Design review: a minibinder against a bacterial DUF4440 domain-containing protein

The starting design is a 93-residue minibinder that rests its first helix, two strands and nearby loops against a bacterial DUF4440 domain-containing protein. Every structure and outcome described here comes from computational prediction, and none has been measured.

Target sequence: MDTATNAILDDLVAAFYTAFTNKDGMKPNVAIIYQLFIPEGMIIKNTDAAPVVYSLQQFIEPREKLLTDGALVDFEEAETSSVTEIFGNIAHRFSLYRKSGVLSGERFETEGMKTMQFIYTPNGWRFCSVAWNDEKSGVTIPEKYRNR

Starting design: ERIALDRSDPRLPALIRNLEVLEAFALTKEDAEFFASLIADAKRGELPPETERREMKGGPSVAFERRPDGLVDVHLKIDDIPFILTLEDLRYR

Here is the predicted structure of the unmutated complex.
Amino acid sequence: MDTATNAILDDLVAAFYTAFTNKDGMKPNVAIIYQLFIPEGMIIKNTDAAPVVYSLQQFIEPREKLLTDGALVDFEEAETSSVTEIFGNIAHRFSLYRKSGVLSGERFETEGMKTMQFIYTPNGWRFCSVAWNDEKSGVTIPEKYRNR
Amino acid sequence: ERIALDRSDPRLPALIRNLEVLEAFALTKEDAEFFASLIADAKRGELPPETERREMKGGPSVAFERRPDGLVDVHLKIDDIPFILTLEDLRYR
């Protein structure tokens, strides 16, 4: 049972990370995010002094513009390790990611952690929230998450 | 005194595109209107003489730095990634 649910959550997470990919001429599919989340879903950037809580639309639209206007090219984001816990119709995941790309001529590469919350709905498993922080000076990813 | 840009500068379309991205990231009407005005100015070859950093709710920012060598640096931060676009300041030509 947990094995089958884990596979479903893996697919949700892969779809979330892949939605923004335009590396190697791939076309982003950012609109899929609306299908991956419950409509009330929230995405939270907590990479600075204060959190920013986005609705799905507030998260998707500016990033869609970055990708389609050519400002962000060669973008790729993927999960590199995770810890998932499932209890019946609720679950959570602590996801280590790596992202890279070129923003207005500047190459970047960043690792970080996302905390992901999931619920089972009549239409199947969905994200209800995702929050993230990037690795930076003073915020180092614990080694235990890198050995998975 | 306003910064005068060469409207034929090949880097000006890149500046305008990045300002439009910043506008899309705006979470308040005030920030959206600020960037809409800035985009309009840039399309006319102008920038305000603003030297103070303008940070939007959510962390994106823009600032202008006029250089003594006749250039202007536009400091941008988009989605936590800082970068600089450099254009000629026509006041020094």

Along the binder's first helix, V21, A24 and F25 cover a helical patch of the target made of P62, R63 and L66. Binder R17 leans on target D69, with the like-charged binder E20 nearby, and binder N18 hydrogen bonds to target S104. From the binder's strands, I78, I81 and F83 meet the target around L103, S104 and F108.

In the loops, binder L27 lies against target Y54, G58 makes a backbone hydrogen bond to target K45, and D79 forms a salt bridge with target R63. Binder D80 pairs with target K45 and hydrogen bonds to target T47, close to the negative charge of target D134. Each variant is built on the current lead, initially this design, and compared with it.

1. The variant with N to D at position 18 and D to L at position 80 is predicted to have impaired binding. It has no reliable placement on the target, so only the old contacts offer clues. Leucine cannot supply the salt bridge to target K45 or the side-chain hydrogen bond to target T47, and aspartate cannot donate a hydrogen bond to target S104 as asparagine can. Either change could be responsible, and neither is kept.

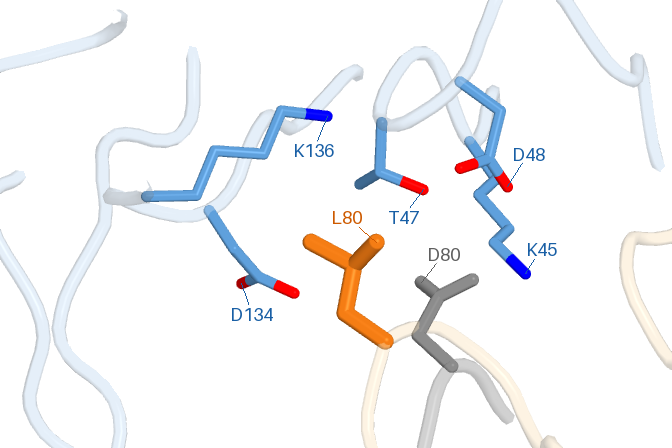
D to L at position 80 beside target K45, T47, D48, D134 and K136, with the old side chain in gray, the new one in orange and target residues in blue. Throughout, dashed lines are the polar contacts of just the one model drawn; the discussion ignores those that don't recur across predictions.

2. With the current lead as the baseline, F to I at position 64 and I to T at position 84 greatly raise predicted affinity. Position 64, on the binder's second strand, has no consistent target contact before or after, and the new threonine on the fourth strand only grazes target S104. These contacts do not explain so large a gain. Both changes carry forward into a lead where binder I78 rests on target L66 and binder F83 on target A71 and L103.

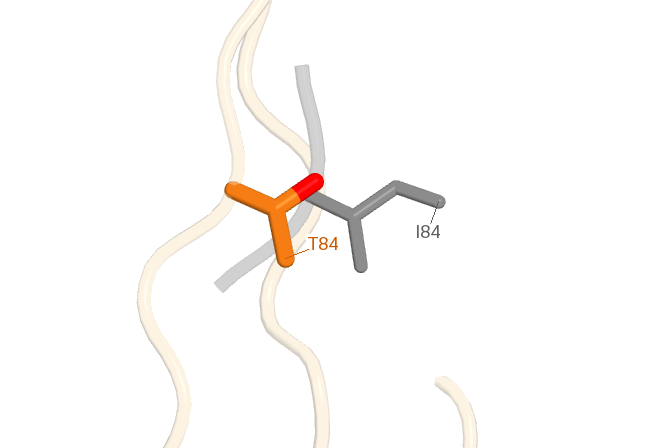
I to T at position 84, with no target residue near enough to be drawn.

3. The variant with I to H at position 78 and F to Y at position 83 is one to drop, as it is expected to bind far worse. The old side chains meet nonpolar target residues L66, A71 and L103, while the variant cannot be placed with confidence. Both replacements bring polar groups, which may be costly to bury against such a surface.

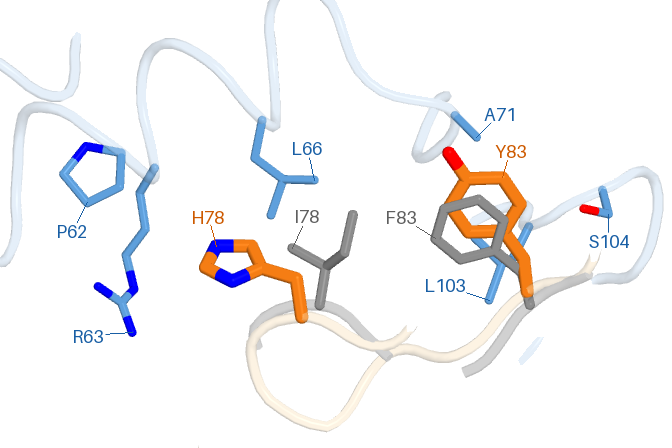
I to H at position 78 and F to Y at position 83, overlaid on the earlier design's pose, near target P62, R63, L66, A71, L103 and S104.

4. Given F to I at position 83 and T to H at position 84, the binder is predicted to bind less readily. Residue 83 keeps target L103 but trades target A71 for S104 and E106, and residue 84 loses its light touch on target S104. Binder I78 shifts from target L66 to L103, and binder K77 gains a salt bridge with target D48. The new contacts apparently fail to repay what is lost, and the current lead stands.

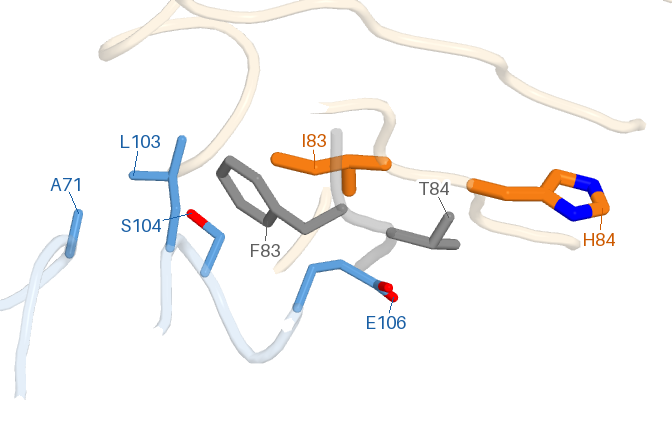
F to I at position 83 and T to H at position 84, with target A71, L103, S104 and E106.

5. The computed consequence of R to M at position 17 and F to G at position 83 is strengthened binding. Where arginine only brushes target D69, methionine lies along the target loop of D69, G70 and A71. Glycine gives up the ring's packing and just reaches target L103 and E106, but binder I78 adds target L103, I81 adds target L72, and L85 adds target S104. Removing the ring may let its neighbors settle closer while methionine takes over at target A71, though the two effects cannot be separated. Both changes join the current lead.

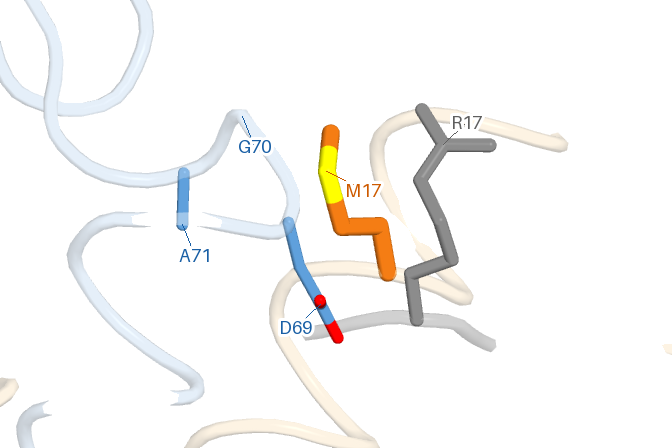
R to M at position 17, with target D69, G70 and A71.

6. In binding terms, the variant with A to I at position 24 and G to Y at position 58 is modelled as severely impaired. In the current lead, the alanine sits against target P62 and the glycine's backbone bonds to target K45. No dependable bound arrangement emerges for the variant. Tyrosine may disfavor a loop shape that glycine allows, or the branched isoleucine may fit the helix poorly. Both are set aside.

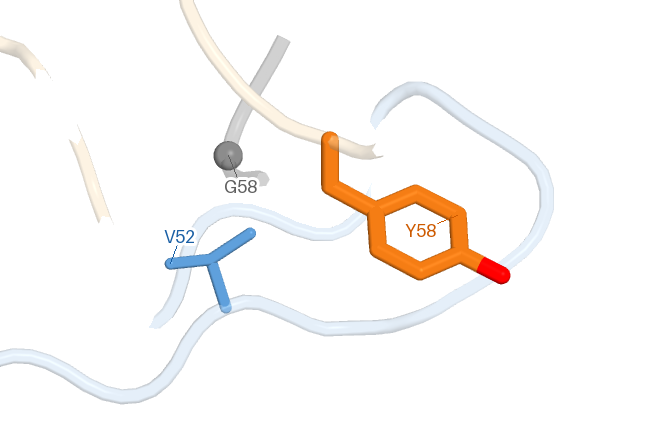
G to Y at position 58, overlaid on the earlier design's pose, beside target V52.

7. Relative to the current lead, E to N at position 20 and I to L at position 81 sharply lower predicted affinity. Residue 20 skims target K65 either way. Leucine at 81 retains target L103 and F108 but loses target L72, suggesting that side-chain shape matters in this hydrophobic cluster. The lost charge at position 20 may also contribute, and neither change is retained.

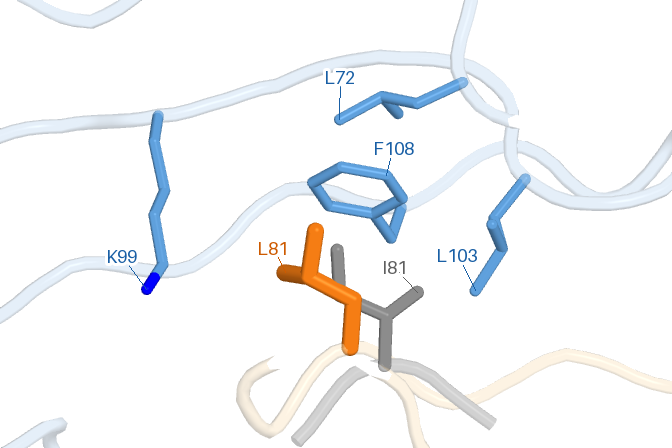
I to L at position 81, with target L72, K99, L103 and F108.

8. The variant with D to E at position 79 and D to K at position 80 is discarded, with much worse binding predicted. Its position on the target is uncertain. The original aspartates pair with target R63 and K45. Glutamate keeps the charge but lengthens the reach, while lysine would face target K45 with a like charge, plausibly outweighing any attraction to target D134.

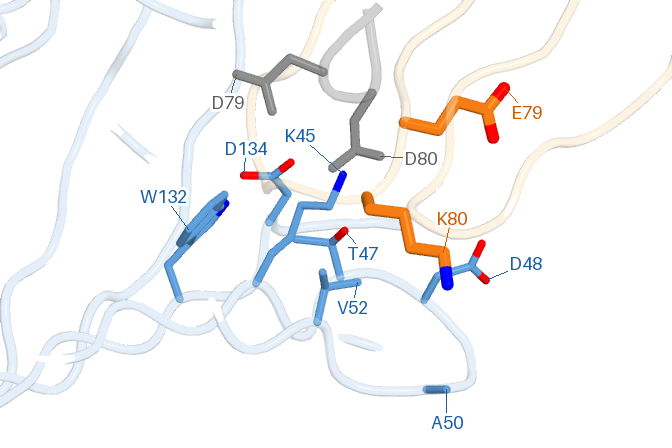
D to E at position 79 and D to K at position 80, overlaid on the earlier design's pose, near target K45, T47, D48, W132 and D134.

9. Carrying F to V at position 25 and I to V at position 81, the binder is expected to bind far less readily. The phenylalanine spans target P62, R63 and L66, and the isoleucine reaches target L72, L103 and F108. The smaller valines probably leave these patches underfilled, although there is no trustworthy model of the complex to confirm it. The current lead stays.

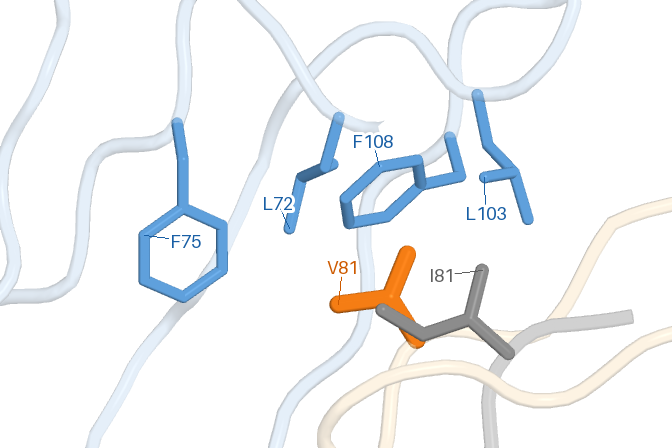
I to V at position 81, with target L72, F75, L103 and F108.

10. The predicted result of I to Y at position 78 and P to K at position 82 is greatly weakened binding. Isoleucine bridges target L66 and L103, while proline lightly touches target L103 and E106. The variant finds no clear seat. A large ring with a hydroxyl may crowd the first site, and losing proline may loosen the binder's backbone. Neither change carries forward.

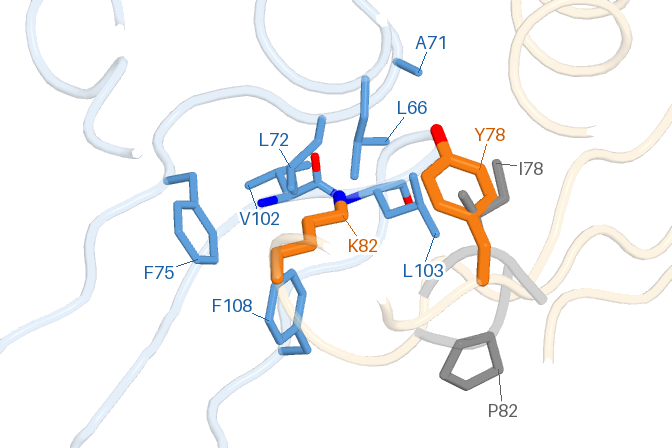
I to Y at position 78 and P to K at position 82, overlaid on the earlier design's pose, near target L66, L72, V102, L103 and F108.

11. For the variant with I to M at position 78 alone, computed binding is heavily impaired. The contacts with target L66 and L103 give way to an unresolved placement, and the change is rejected. Methionine is hydrophobic and similar in size, so nonpolar character seems insufficient here. The position likely depends on isoleucine's branched, less flexible shape, which also suits a strand.

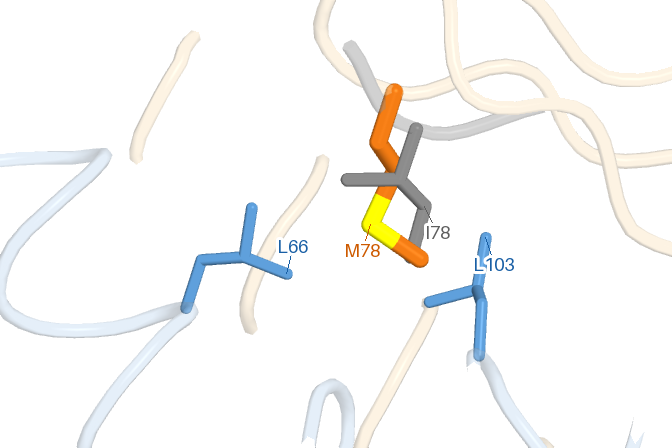
I to M at position 78, with target L66 and L103.

12. Against the current lead, F to Y at position 25 and I to A at position 78 steeply lower expected affinity. Both original residues press on target L66, and the variant's contacts cannot be established. Tyrosine adds a hydroxyl that may lack a partner, while alanine probably leaves a gap beside target L66 and L103. The lead is unchanged.

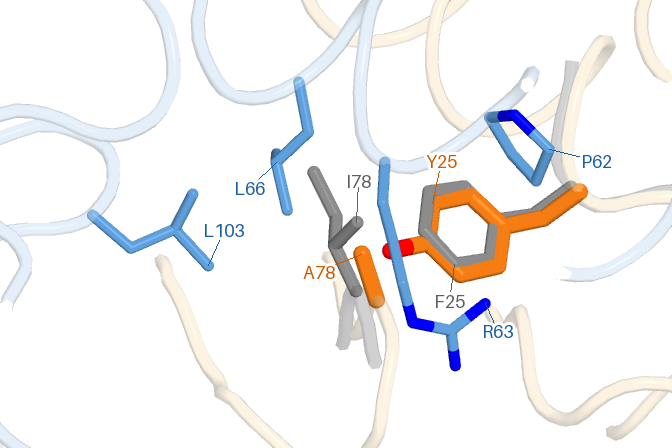
F to Y at position 25 and I to A at position 78, with target P62, R63, L66 and L103.

13. The variant with F to V at position 25 and I to V at position 78 is dropped, being predicted to bind far more weakly. No convincing complex forms in the model. Valine preserves branching at 78 but is one carbon smaller, and at 25 it offers much less surface for target P62, R63 and L66. Lost packing is a reasonable inference, though neither valine is tested alone.

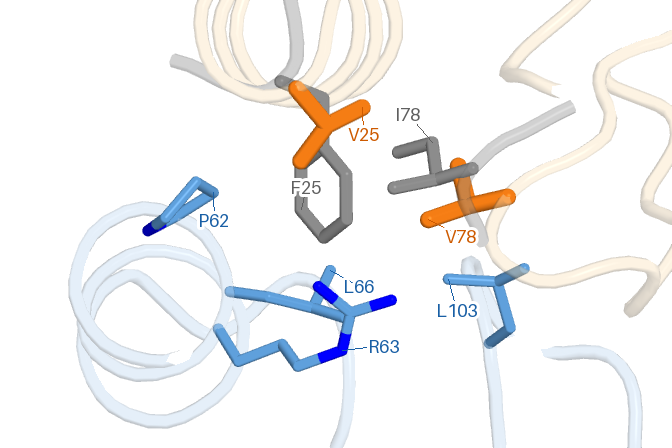
F to V at position 25 and I to V at position 78, with target P62, R63, L66 and L103.

14. With N to E at position 18 and G to Y at position 83, the binder is modelled to engage the target much less readily. Its bound orientation is unclear. Glutamate could disrupt the asparagine's hydrogen bond to target S104, and tyrosine restores bulk near target L103 and E106, perhaps undoing the neighboring contacts gained in variant 5. Both are left behind.

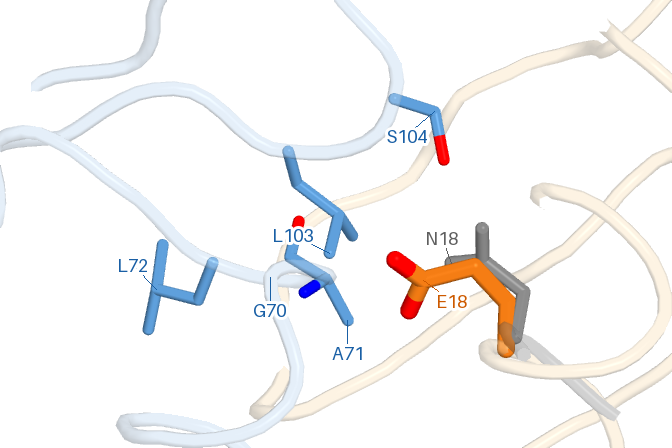
N to E at position 18, overlaid on the earlier design's pose, near target G70, A71, L72, L103 and S104.

15. The expected consequence of A to Y at position 24 is weakened binding. Tyrosine keeps alanine's contact with target P62 and adds target K65, so the contacts alone do not account for the decline. Together with the isoleucine in variant 6, this suggests that a small side chain lets the binder and target helices meet more comfortably. Alanine stays.

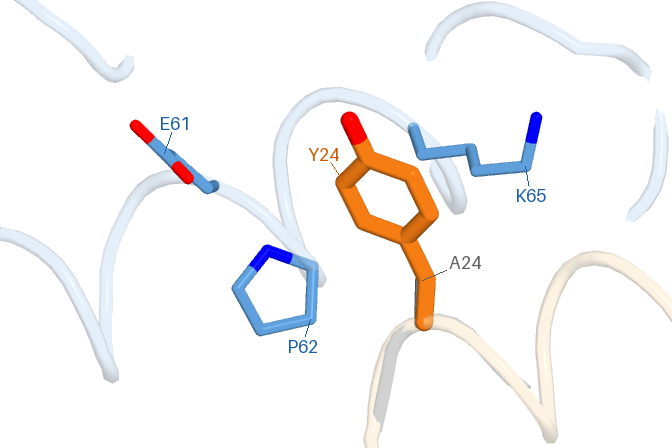
A to Y at position 24, with target E61, P62 and K65.

16. The variant with V to F at position 21 and D to Q at position 80 has strongly impaired binding in the prediction. Where it would sit is unresolved. Phenylalanine may be too large for valine's place against target L66. Glutamine could still hydrogen bond to target T47 but has no charge to pair with target K45. Neither is adopted.

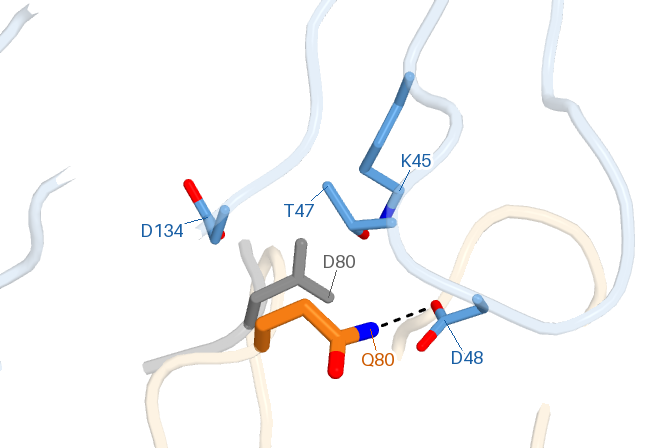
D to Q at position 80, with target K45, T47, D48 and D134.

17. Taking the current lead as the baseline, P to E at position 60 raises predicted affinity. The proline, on the binder's second strand, makes no lasting target contact, whereas glutamate forms a salt bridge with target K45. Binder D80 no longer lies against that lysine. The new charge pair probably outweighs that loss, and removing proline may also suit the strand. The change is kept.

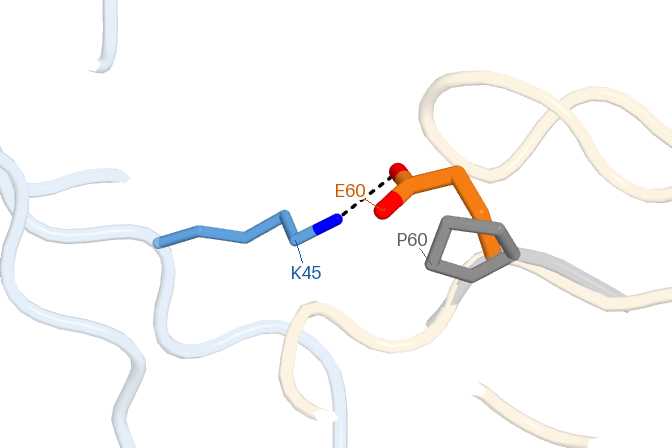
P to E at position 60, with target K45.

Variant 17 is the best design overall, with a confidently modelled interface and far better predicted binding than the start. It carries R to M at position 17, P to E at position 60, F to I at position 64, F to G at position 83 and I to T at position 84.

Final design: ERIALDRSDPRLPALIMNLEVLEAFALTKEDAEFFASLIADAKRGELPPETERREMKGGESVAIERRPDGLVDVHLKIDDIPGTLTLEDLRYR

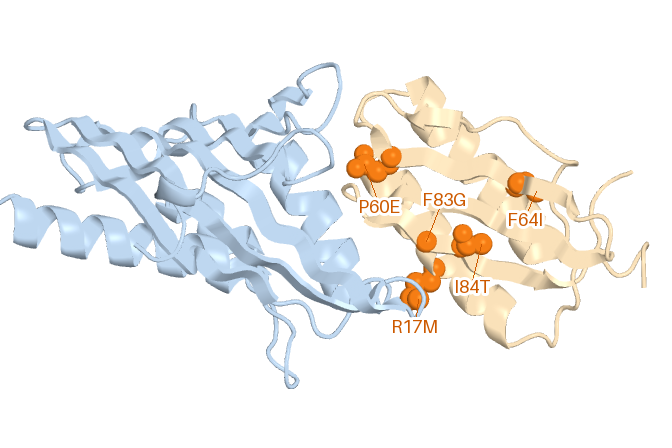
The whole final complex, with the target in pale blue, the binder in pale orange and side chains that differ from the start as orange spheres.

The predictions favor a closely fitted hydrophobic center. On the binder's helix, that means V21 and the aromatic F25 against target L66, with a small A24 beside target P62. On its strands, it means I78 between target L66 and L103, and I81 against target L72, L103 and F108. Single changes support the preferences at 24 and 78, while the others rest on paired changes. Methionine at 17 with glycine at 83 is favored as a pair, as is isoleucine at 64 with threonine at 84, although the latter gain remains unexplained.

Around that center, the predictions favor acidic binder residues: E60 for target K45, D79 for target R63, and D80 hydrogen bonded to target T47. They also favor keeping binder G58, with its backbone bond to target K45. They argue against bulk at binder positions 21, 24, 58 and 83, smaller or more polar residues at 25 and 78, an acid at 18 and loss of the acid at 80. Even conservative hydrophobic swaps at 78 or 81 appear only in variants predicted to bind far worse.